# Designing a minibinder for a phage tail assembly protein

The target is a phage tail assembly protein from Bacillales.

Target sequence: MTENKELPTIDMTQEVLEEDGVEKVKLKRPVDFEGQTYRSVKLRLENLTGADIEAAEVQFMASNPEIAATTPLKEMSKGFLSIVAAKAMGKPVEFVKKLSAPDYSRVTTKVQIFLMSGE

Starting binder: SSEAEAREEERYRMLSLILNVLQFNYKGVDVSSDVRKLSKALEKHGWPEYAKAFKKLAKKKVPKKVLDDLDTALKKGDLDKFAELLKAAA

Folding the sequences together gives this model.
């Protein structure tokens, strides 16, 4: 009955070592997607290529043509960041959009930091 | 000029990321990787003073009031106020 939702305190002291560009994000709210339940996601950001970024840009523009035309710095657009996150996970963007708001923010923040740190 | 506007937009994005990471830290998320990467990005992009303040704040229990004041400044687009609050709290 009682679960400590505020503080997975033990988890704060057990940082998972990063493996060669893979970042594991523990989800605060598990996601059910296509018959499976996910309690974490892996972001393979270092595996992204220029082709992946170009494909994400095309997908973003196709999905949101009015927004894409008026968003000069798409790196701040949550829609674009979601598509890049999806590619880094190897999952469709619909998975990223089903994340809870805090988990969505966590994932897109990691993508944005990656894109700004010197791609 | 458009260069000055691009620089100010970049400053907004960097300060927004700082707040996001500090808010995750407040909620008990392990942000050590984020702090390391964003601090390096801040230094590379010409904001070592923000990186210094950010690293200090990530190591302590930042009061919720401080995070809320930072959020208010960011939402108003008052980046100078944000930076002032950040440095004062560090």
């Amino acid at each position: 009955m009682t679960e400590n939702k505020e503080l997975p305190t033990i988890d704060m002291t057990q940082e998972v070592l990063e493996e060669d560009g893979v970042e594991k994000v523990k989800l605060k709210r598990p996601v059910d997607f296509e018959g499976q339940t996910y309690r974490s996601v892996k972001l393979r950001l270092e595996n992204l290529t220029g082709a992946d970024i170009e494909a994400a840009e095309v997908q973003f523009m196709a999905s949101n043509p009015e927004i894409a035309a008026t968003t000069p710095l798409k790196e701040m657009s949550k829609g674009f960041l979601s598509i890049v996150a999806a590619k880094a996970m190897g999952k469709p963007v619909e998975f990223v959009k089903k994340l809870s708001a805090p988990d969505y923010s966590r994932v897109t923040t990691k993508v944005q930091i990656f894109l700004m740190s010197g791609e | 000029s458009s260069e000055a506007e691009a620089r100010e937009e970049e400053r907004y994005r960097m300060l927004s990321l700082i707040l996001n990471v500090l808010q995750f830290n407040y909620k008990g998320v392990d942000v050590s990787s984020d702090v390391r990467k964003l601090s390096k990005a801040l230094e590379k992009h010409g904001w070592p003073e923000y990186a210094k303040a950010f690293k200090k704040l990530a190591k302590k229990k930042v009061p919720k009031k401080v995070l809320d004041d930072l959020d208010t400044a960011l939402k108003k687009g008052d980046l100078d106020k944000f930076a002032e609050l950040l440095k004062a709290a560090a």

All structures and binding outcomes here come from computation, and none has been measured.

## Helix 1 and the target's helical face

Owing to the binder edits Phe24 to Asn, Lys27 to Asn and Lys40 to Arg, the predicted complex weakens sharply. Phe24, in helix 1, lies against target Ser105, Arg106 and Thr109, whereas Asn24 hydrogen-bonds to the serine and threonine. Asn27 and Arg40 reach target Lys28 and Glu119, but binder Asp34 loses its salt bridge to Arg106. The new polar contacts apparently cannot replace the ring's broad surface. The starting design remains the template, the best design so far.

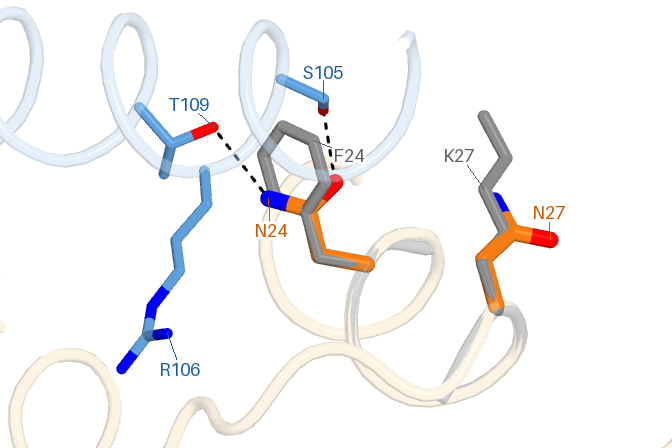
Phe24 to Asn and Lys27 to Asn, overlaid near target Ser105, Arg106 and Thr109, with old side chains gray, new ones orange and target residues blue. Each close-up shows one of several predicted models, with close polar atoms joined by dashes; some don't hold up in repeat predictions, and the text doesn't count them.

Changing Glu10 to Leu, Arg13 to Ala and Leu17 to Ile leaves a stronger predicted binder. Leu10 reaches target Met116, where glutamate had no steady contact. Ala13 keeps target Met76 but gives up Met116, which Ile17 picks up alongside Gln112 and Ile113. Nonpolar side chains plausibly suit these methionines, though no edit is isolated. This mutant becomes the template.

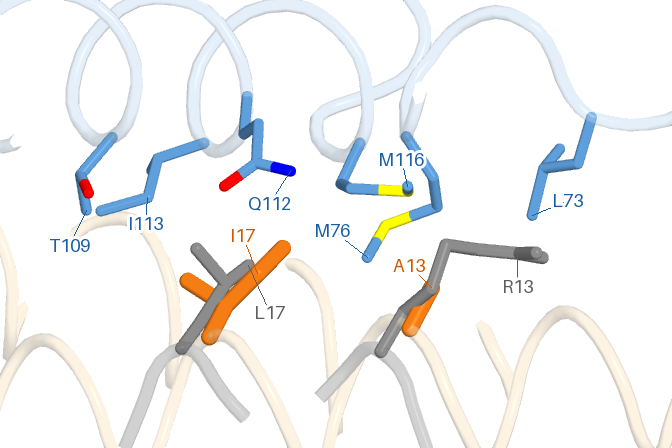
Leu17 to Ile and Arg13 to Ala beside target Met76, Gln112, Ile113 and Met116.

Against the target, the mutant with Leu10 to Val, Asn20 to Leu and Phe24 to Gln is predicted to perform far worse than the template. It has no reliable placement, so its contacts are unknown. Asn20 only grazed the target, making the shortened side chain at 10 and the lost ring at 24 likelier causes.

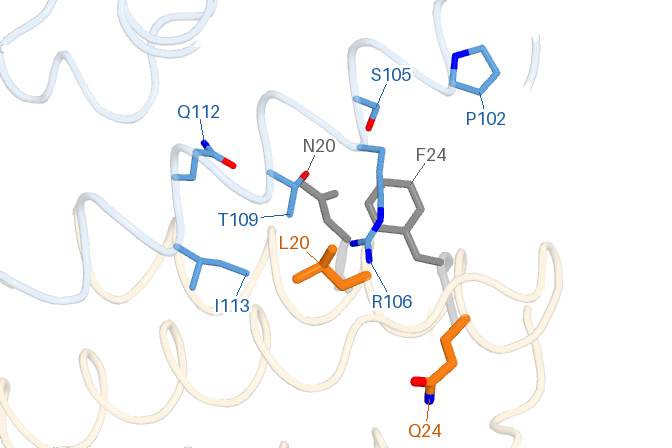
Phe24 to Gln and Asn20 to Leu, superimposed on the template's pose near target Arg106, Thr109 and Gln112.

## The loop, helix 2 and their neighbours

With Asp30 to Arg and Leu38 to His, the modelled complex weakens greatly and its arrangement becomes uncertain. The template's loop residue Asp30 makes a backbone hydrogen bond to target Arg106, and Leu38, in helix 2, rests on target Ile113. Arginine may repel Arg106, while histidine is a more polar partner for isoleucine.

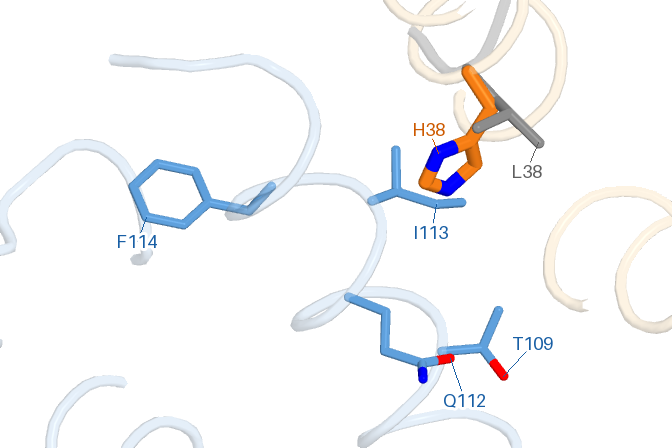
Leu38 to His, superimposed on the template's pose near target Ile113 and Phe114.

Ala13 to Met and Phe24 to Asn leave a much weaker predicted binder. Met13 extends from target Met76 to Leu73 and Met116, while Asn24 again trades packing for hydrogen bonds. Binder Asp30 and Asp34 both lose their bonds to target Arg106, suggesting that the ring helps hold this region together.

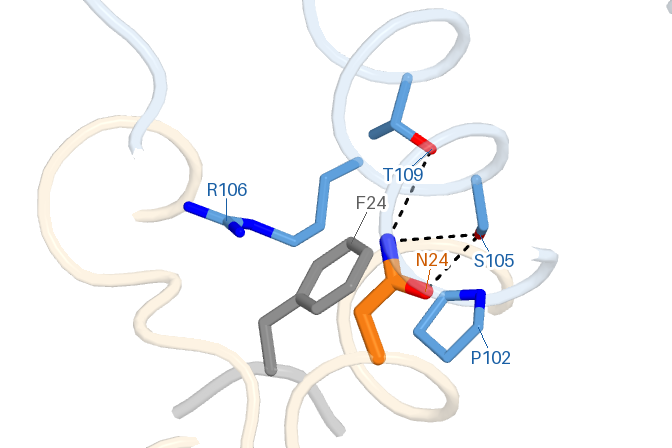
Phe24 to Asn beside target Ser105, Arg106 and Thr109.

The mutant with Leu10 to Met, Ser16 to Phe and Phe24 to Leu is expected to bind far worse than the template. Phe16 settles against target Met76, but Met10 only brushes Met116 and Leu24 misses Ser105. Binder Leu38, Ala41 and His45 also lose contacts with target Ile113 or Met116, so the added ring seems poor compensation.

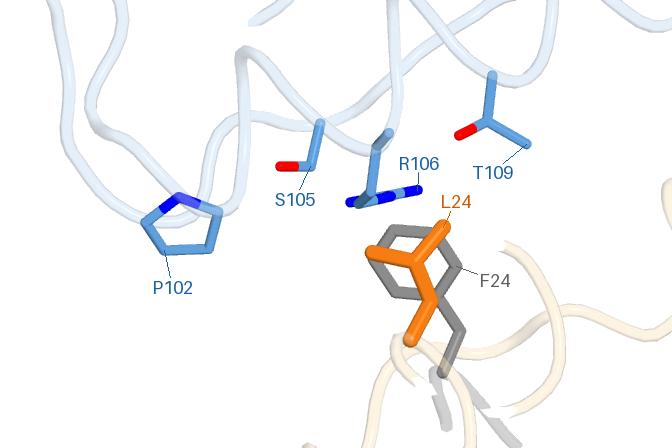
Phe24 to Leu beside target Ser105, Arg106 and Thr109.

Owing to Leu10 to Val, Ala13 to Tyr and Asp34 to Leu, predicted binding falls steeply, with no dependable pose. Asp34, in helix 2, forms salt bridges with target Arg106 and Lys110 that leucine cannot make. Tyrosine might also crowd target Met76.

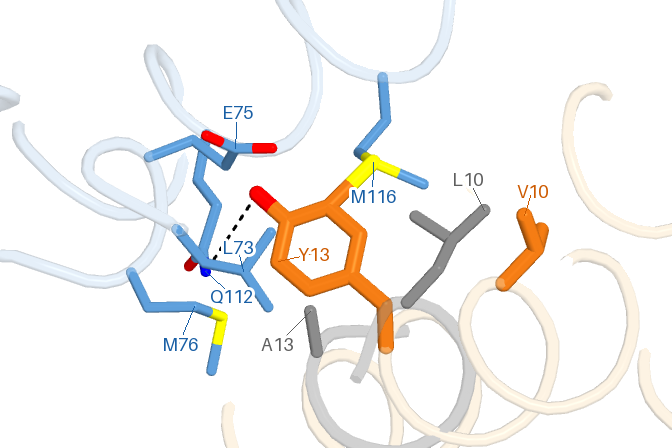
Ala13 to Tyr and Leu10 to Val near target Leu73, Met76 and Met116.

Leu10 to Glu and Ala13 to Met leave an about equally good predicted binder, and the template stays. Glu10 lets go of target Met116, but Met13 reaches it, along with Glu75 and Met76. Binder Arg36 and Lys40 gain salt bridges to target Glu119. Positions 10 and 13 may share the job of covering Met116. Since Met13 is tolerated here, Asn24 is the likelier liability in their earlier pairing.

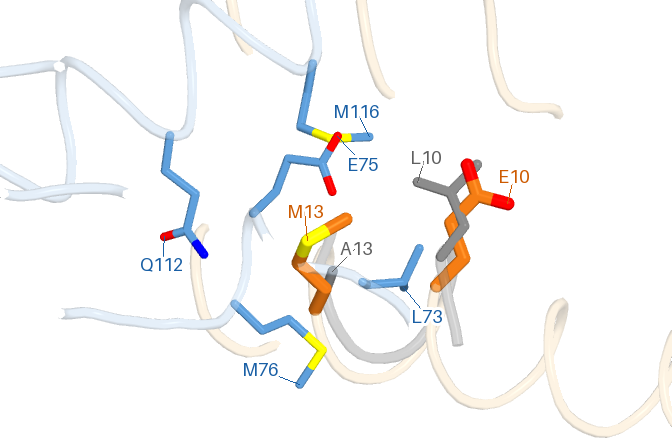
Ala13 to Met and Leu10 to Glu near target Glu75, Met76 and Met116.

The mutant with Met14 to Gln, Asp34 to Gln and Ala41 to Val performs far worse than the template in prediction, and cannot be placed with confidence. Binder Met14 and Ala41 both touch target Met116, where added polarity or bulk may fit badly. Gln34 also lacks the charge that complements target Arg106 and Lys110.

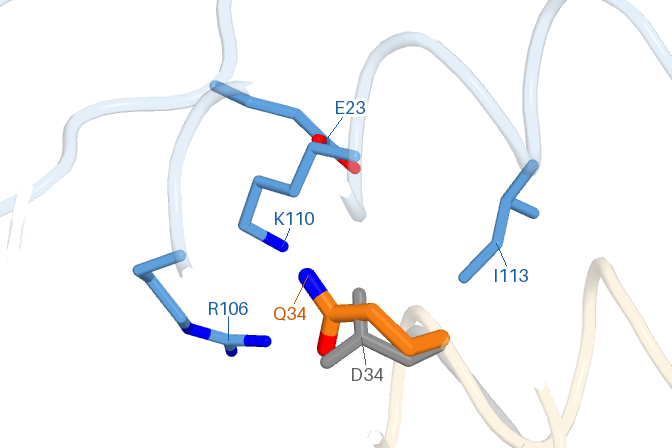
Asp34 to Gln, superimposed on the template's pose near target Arg106, Lys110 and Ile113.

With Asn20 to Tyr, Ser33 to Ile and Leu38 to Ser, the computed complex weakens severely and has no trustworthy pose. Isoleucine cannot keep Ser33's side-chain hydrogen bonding to target Glu23, and serine offers target Ile113 little nonpolar surface. The part played by Tyr20 is unclear.

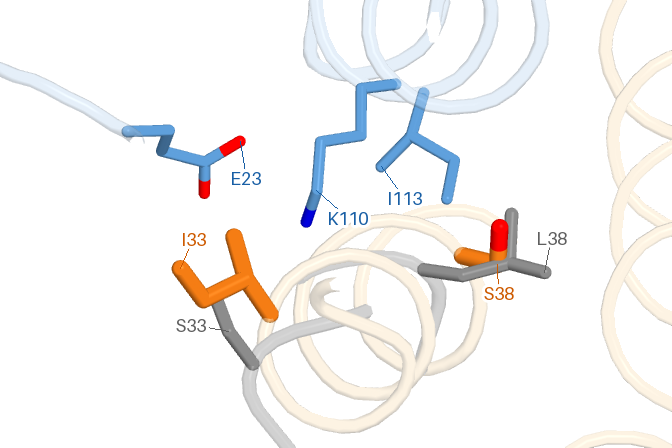
Ser33 to Ile and Leu38 to Ser, superimposed on the template's pose near target Glu23, Lys110 and Ile113.

## Contacts around target Arg106 and Ile113

Glu9 to Asp, Ser16 to Leu and Phe24 to Tyr leave a weaker predicted binder. The shorter Asp9 only skims target Pro72, where glutamate packed, and Leu16, like serine, hardly meets Met76. Tyr24 stays on target Arg106 and Thr109 and adds hydrogen bonds, yet binder Val29 and Leu38 lose their hold on Arg106 and Ile113. Keeping a ring may explain why the loss is milder than in other mutants at position 24.

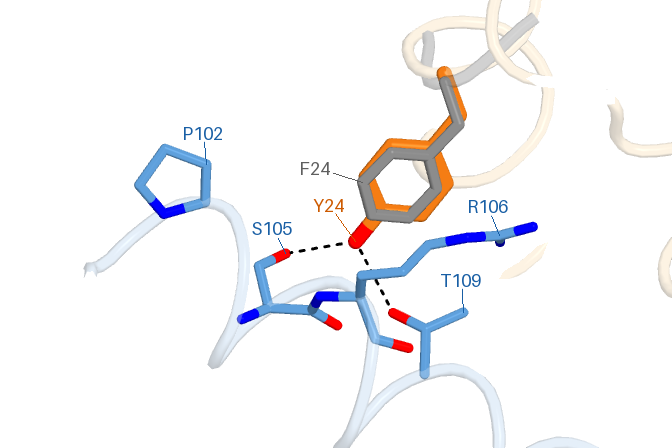
Phe24 to Tyr beside target Ser105, Arg106 and Thr109.

The mutant with Glu9 to Lys, Lys37 to Glu and Leu38 to Ala is predicted to perform worse than the template. Lys9 still meets target Pro72, and Ala38 still meets Ile113. Reversing the charge at 37 exchanges a salt bridge to target Glu23 for a backbone hydrogen bond to Ser117, and binder Ile17 slips off target Met116. The lost bridge and smaller side chain at 38 may both matter.

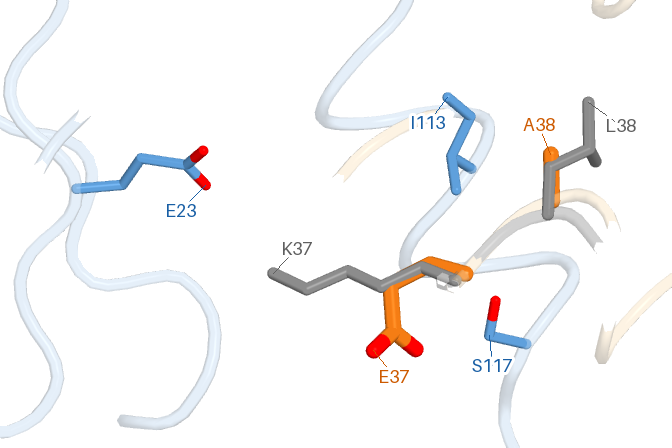
Lys37 to Glu and Leu38 to Ala near target Glu23, Ile113 and Ser117.

Owing to Leu10 to Ser, Leu38 to Asp and Lys44 to Ala, the predicted complex weakens drastically, leaving its geometry unresolved. Alanine cannot reproduce Lys44's hydrogen bond to the backbone of target Ser117. Both leucines give way to polar residues, and a charge against target Ile113 is probably especially costly.

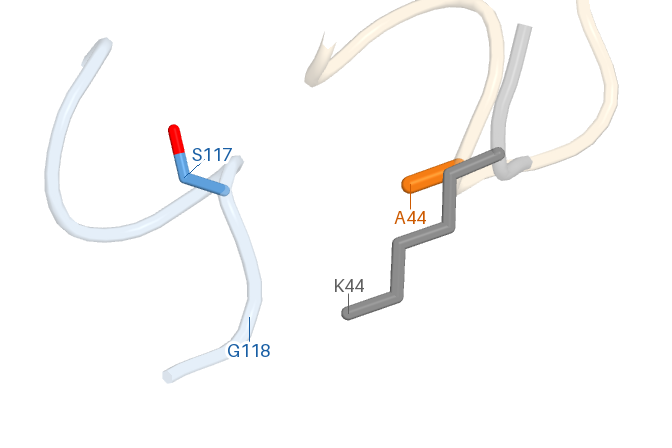
Lys44 to Ala, superimposed on the template's pose near target Ser117 and Gly118.

Phe24 to Ile and Leu38 to Gln leave a far weaker predicted binder. Ile24 keeps target Arg106 and Thr109 but not Ser105, and Gln38 scarcely reaches Ile113. Binder Leu10, Ala13 and Met14 also come away from the target methionines, suggesting that the disturbance spreads along helix 1.

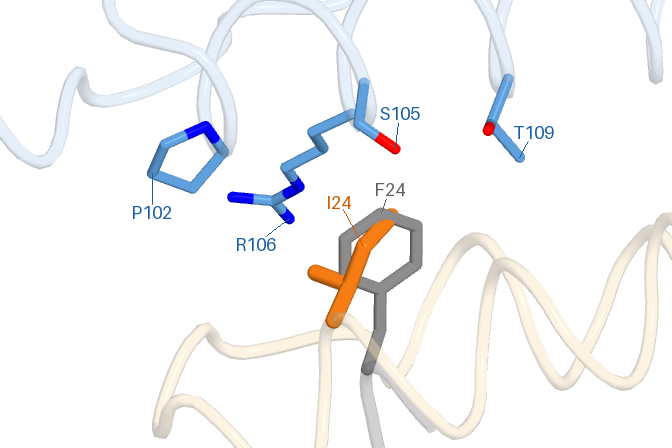
Phe24 to Ile beside target Ser105, Arg106 and Thr109.

The mutant with Ala13 to Asp, Met14 to Val and Asp34 to Trp is expected to bind far worse than the template, and no convincing pose emerges. It puts a charge where alanine met target Met76, shortens a partner of Met116, and replaces the acid facing Arg106 and Lys110 with a bulky ring. Any of these could be responsible.

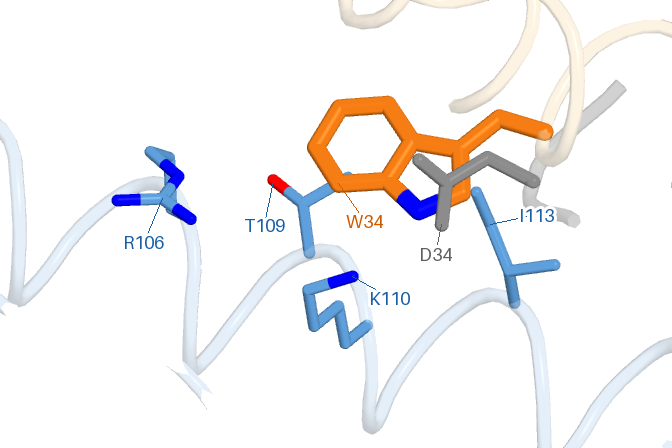
Asp34 to Trp near target Arg106, Lys110 and Ile113.

Owing to Val29 to Tyr and Leu79 to Asn, the predicted complex strengthens. In the loop, Val29 touches target Arg106, while Tyr29 spans both Arg106 and Lys28. Aromatic rings pack well against long basic side chains. Position 79, in helix 5, has no steady target contact before or after, so Tyr29 is the likelier source of the gain, though it is not isolated. This mutant becomes the template.

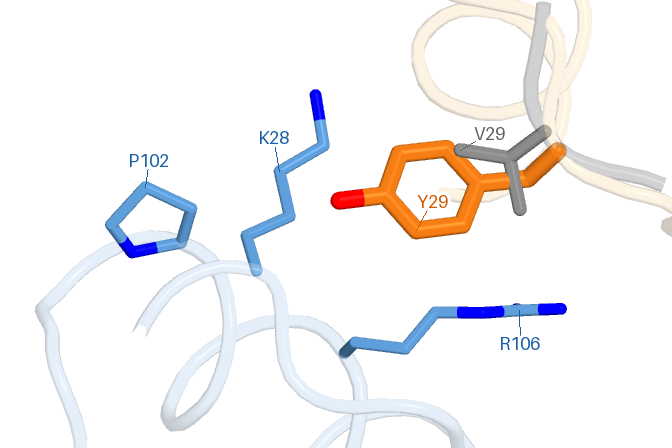
Val29 to Tyr near target Lys28, Pro102 and Arg106.

## The whole interface

The best predicted design carries Glu10 to Leu, Arg13 to Ala, Leu17 to Ile, Val29 to Tyr and Leu79 to Asn.

Final binder: SSEAEAREELRYAMLSIILNVLQFNYKGYDVSSDVRKLSKALEKHGWPEYAKAFKKLAKKKVPKKVLDDLDTALKKGDNDKFAELLKAAA

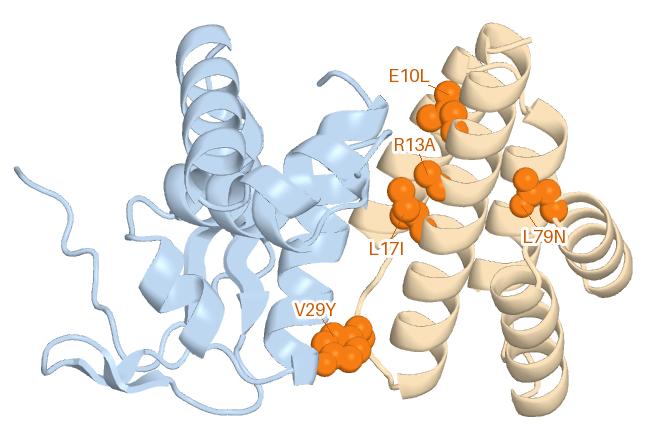
The final complex, with the target pale blue, the binder pale orange and side chains that differ from the start as orange spheres.

Because edits always come in groups, individual preferences remain inferences. The predictions favor nonpolar cover for target Met76, Ile113 and Met116, supplied by binder Leu10, Ala13, Met14, Ile17, Leu38 and Ala41, with some latitude at 10 and 13. They favor aromatic rings around target Arg106: Phe24, which also covers Ser105 and Thr109, and Tyr29, which reaches Lys28.

Among polar contacts, they favor an acid at binder position 34 for target Arg106 and Lys110, and Ser33 and Lys37 facing target Glu23. Binder Lys44 and His45 add hydrogen bonds to the target backbone. They disfavor replacing Phe24, removing the charge at 34, making position 38 polar, and giving up nonpolar packing for extra hydrogen bonds.